The starting design is a 91-residue minibinder that rests its second and fifth helices against a rhodanese domain-containing protein from Hyphomicrobiales. All structures and outcomes here are computed, so statements about binding describe predicted interface quality without experimental support.

Target sequence: MDQMTPRAPSSPTGELGENGIVDAATAREEALAGRLLLVDIRTPMEWQRTGVGDAAEAISLQDPSFLQKVLDLVGEDKSKAIAVICATGNRSSWLAGEMRRLGFHNIYDVNEGMMGSFSGPGWLGRGLPTERPA

Starting design: MDELEKKFEEFVEEFGDEIVEKLLENTMVIFYMLDIGFSPDEIKKFIEKKMKVSPKTADKVYKFVLYFWESGNGEKLFKLGVSYNFKKLLQ

Computed backbone of the complex, before any changes:
């Protein structure tokens, strides 16, 4: 019979829960595995120029239905793992904070973006696959 | 409350939710047009047609967006629009 040592109610780990930051390669891997909803929040013009990451859902932050569309994809479950990616991390870092305030406590920022930032080379700089927007 | 938030709230009160939503959808395009040098008349006609508003309303929207753009606050305007819309959808 397995010995279960009860943990105190879960606390966030410093790796993921506290910072809410994930690199593009990890976000892609988790999204392909079905453990993470990855959302490309850029404009349609930006999607046309670069493509969208092959593991990402393209939902523009300028879309008034953005939040409802995200909720639809996670079945109204705000505890589902969600990562957001934009061009260079500015929009996605702000959005992750806003969504966290709205009860999305399992939200991650791909703060290197599609194009790269001080946080990393970005989706494109890592050579990760892209697809044409749907 | 800061001055930009007050300006945004005054805009919402004057024009209502539908126009604010249409502005959010078009804010980035308007910024692009300003950046590459479209004339005021060209931008107002874009607003008139895309937002389906009168010429008088298009002029007011243009001046509102220009206020944020010329003071370096375009990003703030976009974020205010997103935040407003989130609050509307959830409550």

Binder helix 2 lies along the target loops bearing Thr43, Gln62 and Pro64. Helix 5 hydrogen-bonds to target Asn90 and covers a largely hydrophobic surface that includes Leu61, Phe66, Leu67, Trp94, Leu95 and Leu102. Every change is made in the binder, and each mutant is compared with the baseline, the best design up to that point.

## Mutant 1

Leu24Ser+Phe78Leu replaces two residues that lie against target Gln62, with Phe78 also covering target Leu61. The mutant is expected to be a much weaker binder. Ser24 hydrogen-bonds to the Gln62 backbone, but Leu78 only grazes that residue, suggesting that the new bond cannot repay the lost packing.

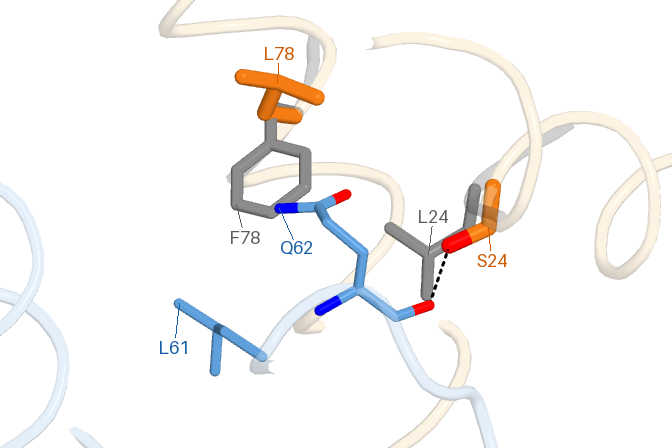
Leu24Ser+Phe78Leu beside target Leu61 and Gln62, with old side chains gray, new ones orange and target residues blue. These views use one predicted model apiece and draw its polar contacts as dashes; the text counts only contacts that most of the models share.

## Mutant 2

Val82Tyr+Leu90Ile alters the valine touching target Leu61 and Trp94 and the leucine touching target Leu67 and Leu102. The predicted effect is strongly negative, and no reliable binding pose emerges. Tyrosine may be too large for the valine's space, although its effect is not isolated.

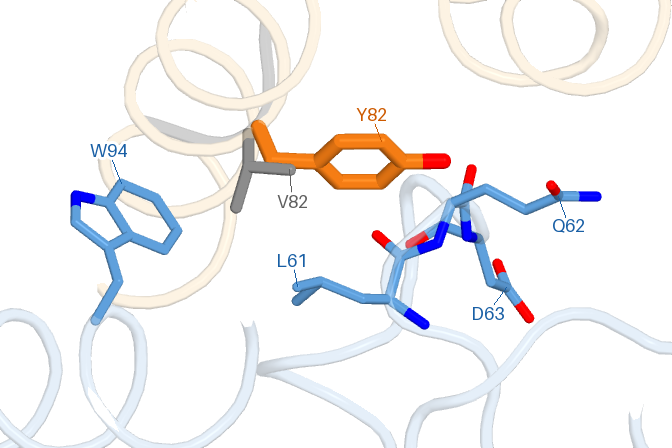
Val82Tyr, superimposed on the baseline pose, with target Leu61, Gln62, Asp63 and Trp94.

## Mutant 3

In Glu21Ile+Phe78Asp, the outgoing glutamate contacts target Pro64, and the phenylalanine target Leu61 and Gln62. The calculation heavily disfavors the pair and cannot place the binder with confidence. Burying a carboxylate where an aromatic ring meets a leucine is probably costly.

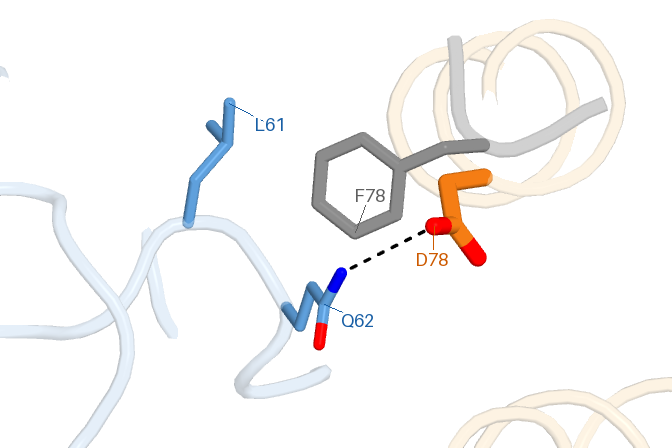
Phe78Asp with target Leu61 and Gln62.

## Mutant 4

Leu24Val+Leu90Lys exchanges two leucines, the first against target Gln62 and the second against target Leu67 and Leu102. Predicted binding is essentially unchanged, and the baseline stays. Val24 still meets Gln62, while Lys90 retains Leu102, perhaps through the hydrocarbon part of its side chain.

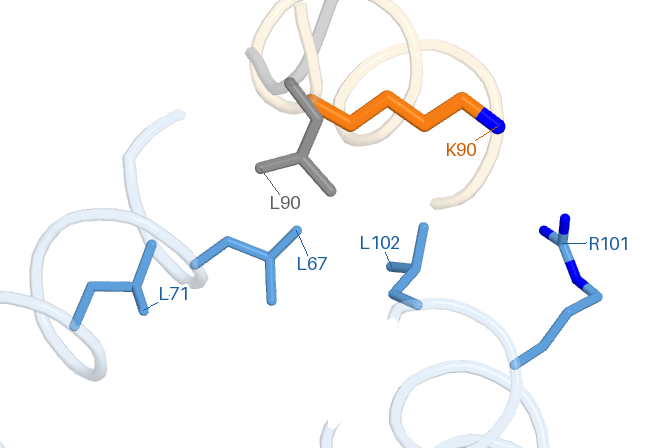
Leu90Lys with target Leu67, Leu71, Arg101 and Leu102.

## Mutant 5

Leu24Gln+Ser83Pro changes the leucine on target Gln62 and a serine that only brushes target Trp94 and Glu98. The modelled interaction gets much weaker, leaving the pose uncertain. Proline lacks a backbone amide hydrogen and may distort helix 5 in the middle of its binding face.

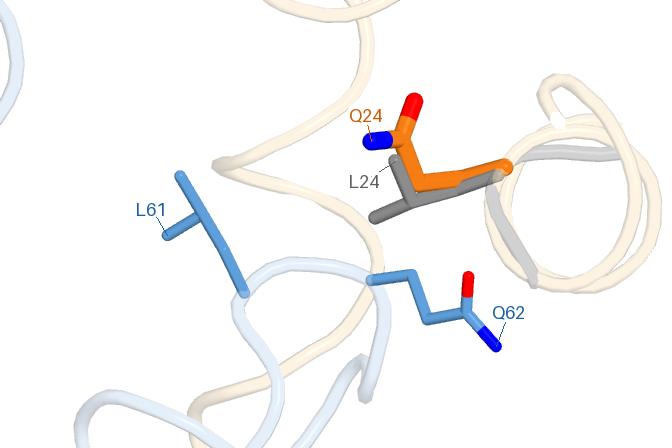
Leu24Gln, overlaid on the baseline pose, with target Leu61 and Gln62.

## Mutant 6

Glu75Ala+Phe78Tyr+Asn85His+Leu90Phe spans helix 5. The original residues respectively hydrogen-bond to target Asn90, cover target Leu61 and Gln62, touch target Pro64, and meet target Leu67 and Leu102. The combination is expected to reduce affinity sharply. With no dependable pose, the contacts cannot show which change is responsible.

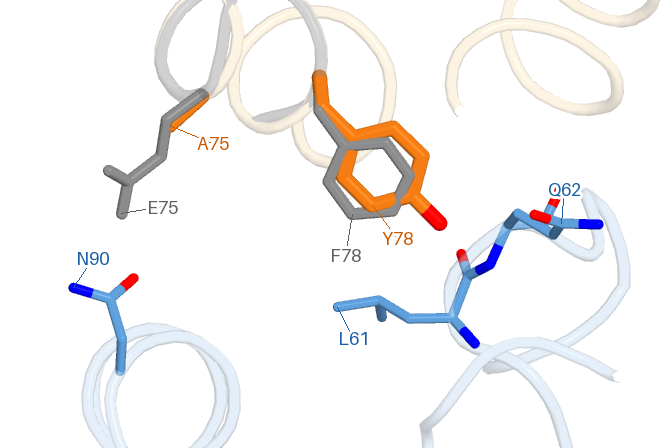
Phe78Tyr and Glu75Ala, laid onto the baseline pose, with target Leu61, Gln62 and Asn90.

## Mutant 7

Thr27Val+Phe78Leu replaces a threonine with no consistent target contact and the ring on target Leu61 and Gln62. The predicted effect is negative. Leu78 now touches target Arg91 instead, and Val27 just reaches Gln62. Binder Leu24 and Met28 gain contacts with Gln62, but these apparently do not make up for the ring.

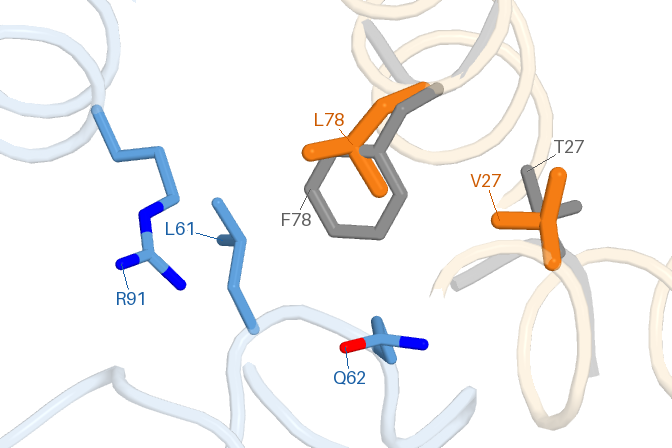
Phe78Leu and Thr27Val with target Leu61, Gln62 and Arg91.

## Mutant 8

Glu21Ile+Lys79Trp alters the glutamate on target Pro64 and a lysine that hydrogen-bonds to target Asn90 while lying along target Trp94. This mutant is expected to be a weaker binder. Ile21 keeps the Pro64 contact, and Trp79 meets target Asn90, Arg91 and Trp94 without the hydrogen bond. The bulky indole may fit poorly, or the cost may lie with Ile21.

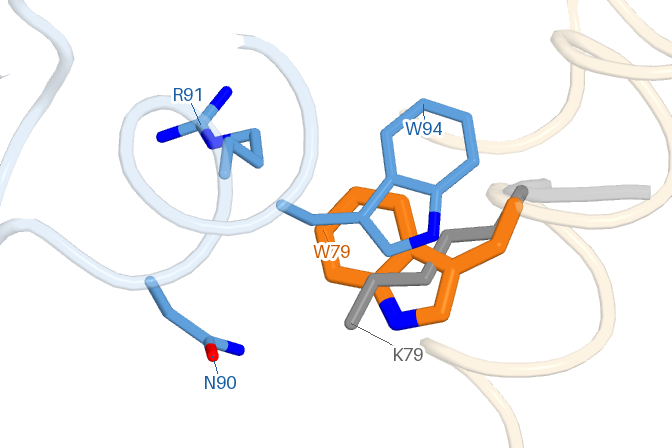
Lys79Trp with target Asn90, Arg91 and Trp94.

## Mutant 9

Glu25Asp+Phe78Thr shortens a residue that touches target Pro64 and has a backbone hydrogen bond to target Gln62, and replaces the ring on target Leu61 and Gln62. The modelled interaction gets far weaker, and the binder finds no trustworthy placement. A small, polar threonine probably cannot cover the surface that phenylalanine does.

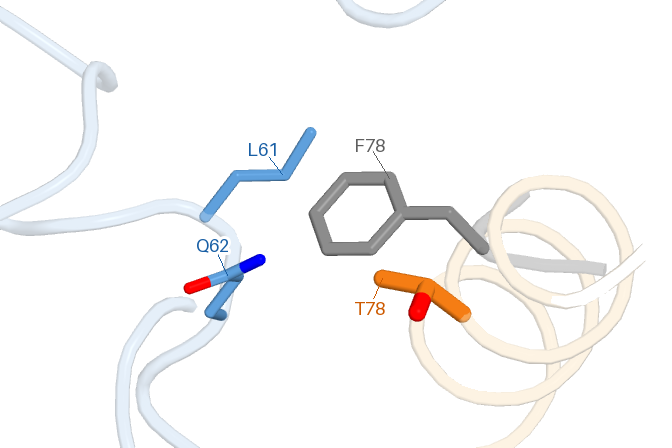
Phe78Thr with target Leu61 and Gln62.

## Mutant 10

Glu21Pro+Glu25Met+Lys79Arg+Phe86Tyr changes both glutamates at target Pro64, the lysine at target Asn90 and Trp94, and a phenylalanine set among target Phe66, Leu67, Leu95 and Leu102. The set is strongly disfavored by the calculation. The first three positions keep their contacts, whereas Tyr86 loses Phe66. A hydroxyl in this nonpolar pocket could be responsible, as could a proline within helix 2.

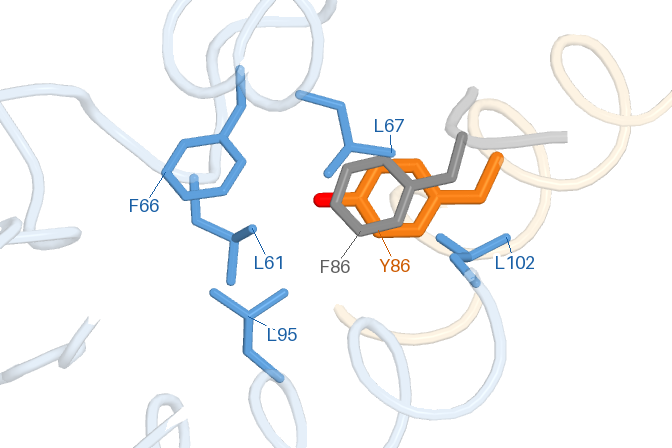
Phe86Tyr with target Leu61, Phe66, Leu67, Leu95 and Leu102.

## Mutant 11

Glu21Lys+Lys79Phe reverses the charge beside target Pro64 and replaces the lysine contacting target Asn90 and Trp94. The pair is expected to enhance affinity and becomes the baseline. Lys21 stays on Pro64, while Phe79 gives up the hydrogen bond and lies against target Arg91 and Trp94. A phenyl ring plausibly suits these cationic and aromatic neighbors, though the gain could equally come from Lys21.

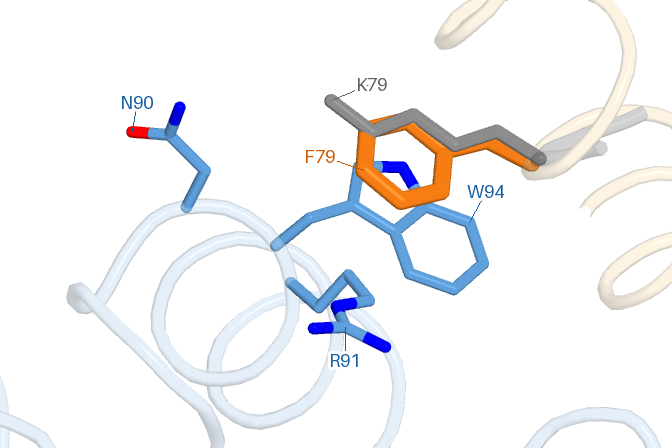
Lys79Phe with target Asn90, Arg91 and Trp94.

## Mutant 12

In Glu25Ser+Met28Pro+Val29Glu+Lys87Arg, the original Glu25 contacts target Gln62 and Pro64, Met28 touches target Thr43, and the other two have no lasting partner. The modelled interaction gets stronger, and all four changes are carried forward. Ser25 keeps the backbone hydrogen bond to Gln62, Pro28 meets both Thr43 and Gln62, Glu29 skims target Met45, and Arg87 remains unengaged. A closer fit around Gln62 is one possible reason.

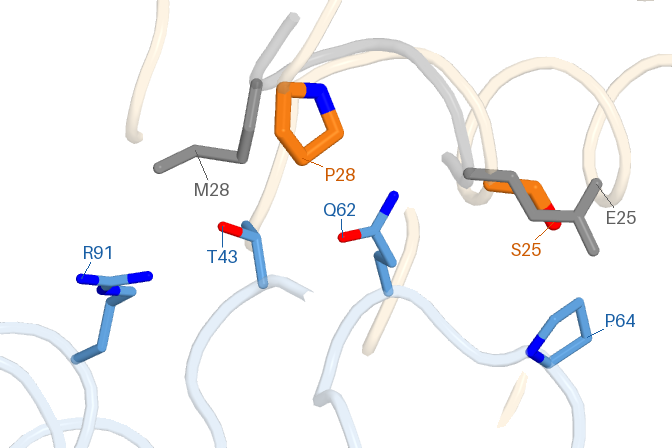
Met28Pro and Glu25Ser with target Thr43, Gln62, Pro64 and Arg91.

## Mutant 13

Val82Met+Phe86Ile alters the valine on target Leu61 and Trp94 and the ring in the target's leucine-lined pocket, which now also reaches target Glu98. The predicted effect is severely negative, with no well-defined pose. Both replacements are hydrophobic, which suggests that shape matters at one or both sites.

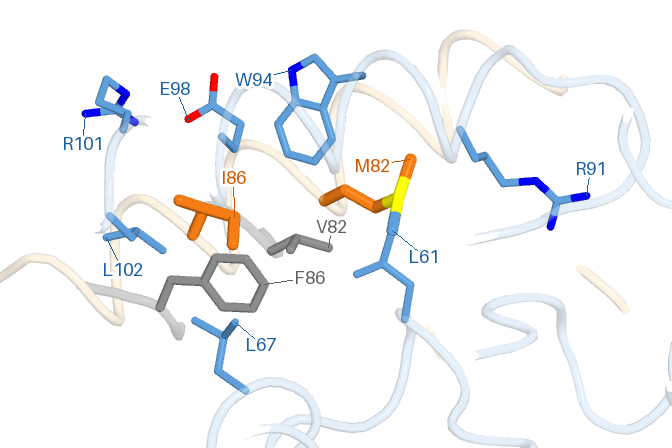
Phe86Ile and Val82Met with target residues including Leu61, Leu67, Trp94 and Leu102.

## Mutant 14

Glu10Asp+Phe79Arg changes a helix 1 residue with no regular target contact and the ring against target Arg91 and Trp94. The predicted effect is neutral, so neither change is kept. Arg79 restores the hydrogen bond to target Asn90 and still lies on Trp94, so a long cationic side chain seems to serve about as well as phenylalanine.

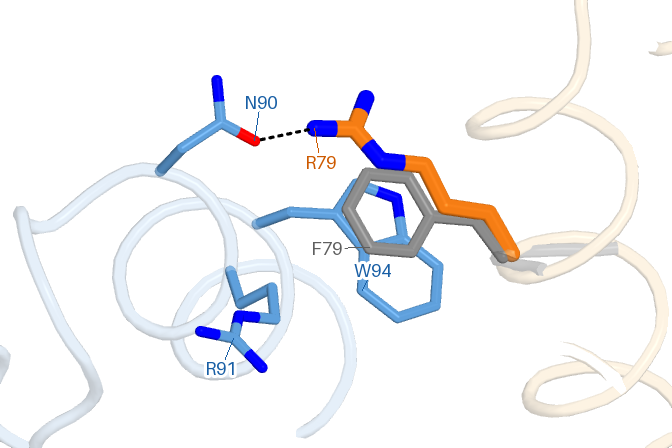
Phe79Arg with target Asn90, Arg91 and Trp94.

## Mutant 15

Asn85Val+Phe86Met replaces an asparagine that touches target Pro64 and hydrogen-bonds to its backbone, along with the ring in the leucine-lined pocket. The mutant is expected to be a stronger binder and becomes the baseline. Val85 rests on Pro64, and Met86 loses target Phe66 but keeps target Leu67, Leu95, Glu98 and Leu102. Binder Arg87 now forms a salt bridge with Glu98 and touches Leu102, although it nears the like-charged target Arg101. The flexible methionine may let the helix settle into these contacts.

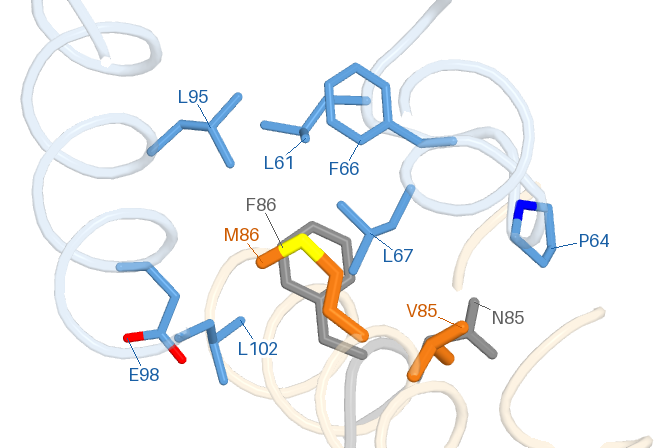
Phe86Met and Asn85Val with target residues including Pro64, Leu67, Leu95, Glu98 and Leu102.

## Mutant 16

Phe78Val+Met86Arg exchanges the ring on target Leu61 and Gln62 and the methionine among target Leu67, Leu95, Glu98 and Leu102. The pair is expected to reduce affinity greatly, and no credible pose remains. Shrinking one hydrophobic side chain while charging another probably undermines both sites.

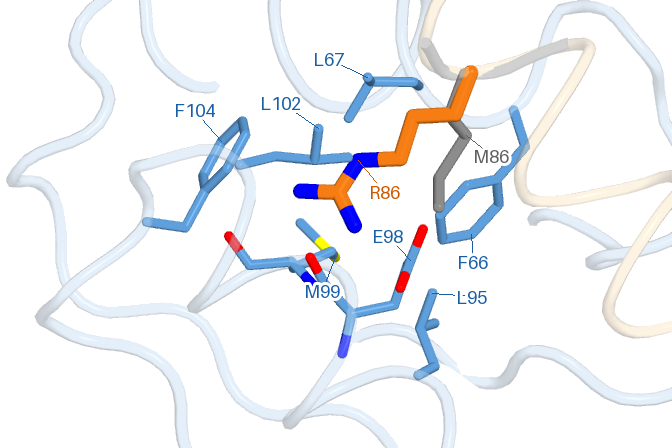
Met86Arg, superimposed on the baseline pose, with target residues including Phe66, Leu67, Leu95, Glu98 and Leu102.

## Mutant 17

Leu24Ala+Leu90Ile alters the leucine on target Gln62 and the one spanning target Leu67 and Leu102. The modelled interaction gets much weaker. Ala24 scarcely reaches Gln62 and Ile90 keeps only Leu67, losses that seem to outweigh a new contact between binder Met86 and target Trp94.

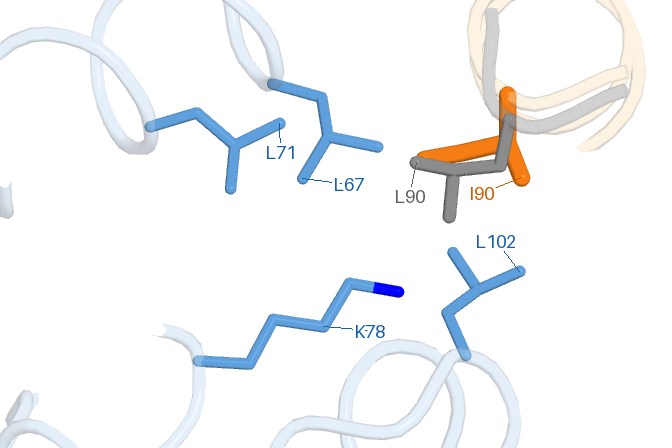
Leu90Ile with target Leu67, Leu71, Lys78 and Leu102.

## Mutant 18

Glu29Asn+Glu75Asp+Phe78Glu+Phe79Leu changes two glutamates, now hydrogen-bonded to target Gln62 and Asn90 respectively, and the two rings covering target Leu61, Gln62, Arg91 and Trp94. The calculation strongly disfavors this mutant and gives no secure pose. A charge at binder position 78 is a likely contributor, but the four effects cannot be separated.

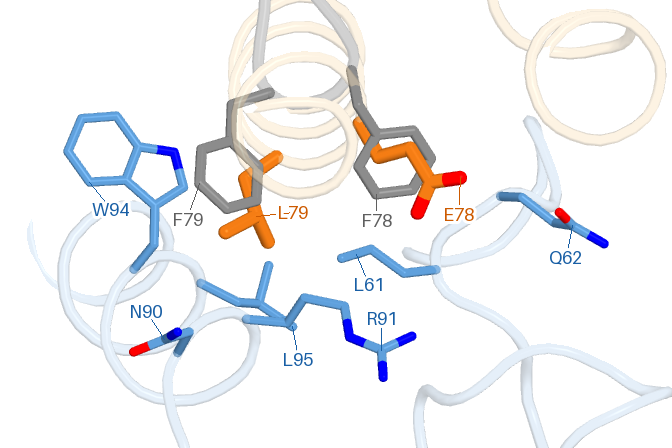
Phe79Leu and Phe78Glu with target residues including Leu61, Gln62, Arg91 and Trp94.

## Mutant 19

Asp35Glu+Leu89Ala replaces an aspartate without a stable target contact and a leucine resting on target Leu67 and Gln68. Expected affinity stays about the same, and the baseline is retained. Neither new residue holds a target contact, suggesting that the packing of Leu89 contributes little.

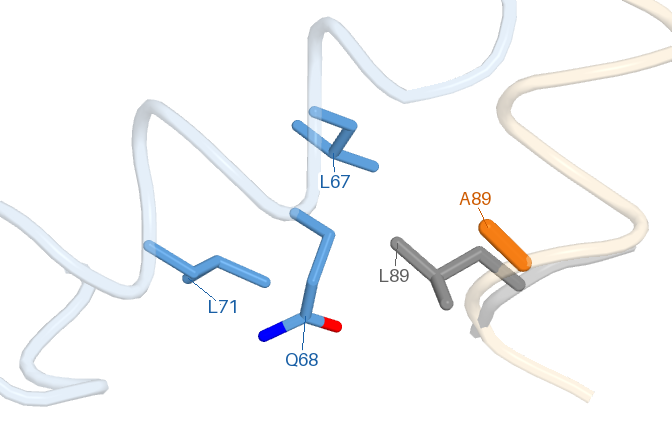
Leu89Ala with target Leu67, Gln68 and Leu71.

## The resulting design

The best design combines mutants 11, 12 and 15, giving Glu21Lys+Glu25Ser+Met28Pro+Val29Glu+Lys79Phe+Asn85Val+Phe86Met+Lys87Arg. Its interface is confidently modelled, and it is expected to be a much stronger binder than the starting design.

Final sequence: MDELEKKFEEFVEEFGDEIVKKLLSNTPEIFYMLDIGFSPDEIKKFIEKKMKVSPKTADKVYKFVLYFWESGNGEKLFFLGVSYVMRKLLQ

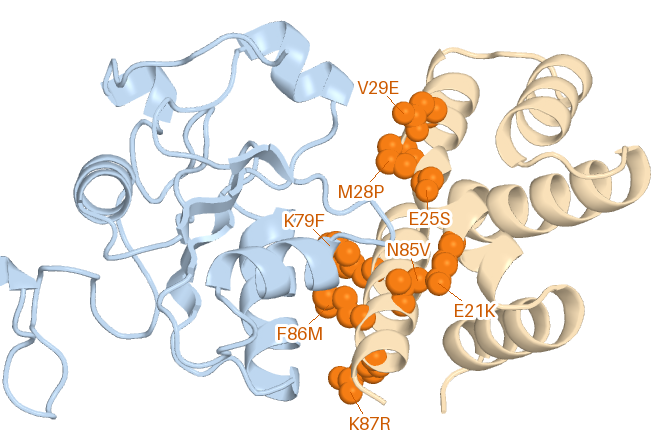
The final complex, with the target pale blue, the binder pale orange and side chains that differ from the start as orange spheres.

Because every mutant carries several changes, preferences at single positions remain inferences. On binder helix 5, the predictions favor a closely fitted hydrophobic face: Phe78 over target Leu61 and Gln62, a compact Val82 against target Leu61 and Trp94, and methionine or phenylalanine at 86 among the target's leucines, with methionine preferred when paired with Val85. Binder position 79 accepts phenylalanine or arginine against Trp94. Around this face, binder Glu75 hydrogen-bonds to target Asn90, and binder Ser83 and Arg87 engage target Glu98. On helix 2, the favored arrangement surrounds target Gln62 with leucine or valine at 24, Pro28, and hydrogen bonds from positions 25 and 29.

The calculation tolerates alanine at binder position 89 and lysine at 90, but disfavors every mutant that replaces Phe78. It also argues against larger residues at 82, tyrosine, isoleucine or arginine at 86, very small or polar residues at 24, isoleucine or phenylalanine at 90, and proline in the middle of helix 5.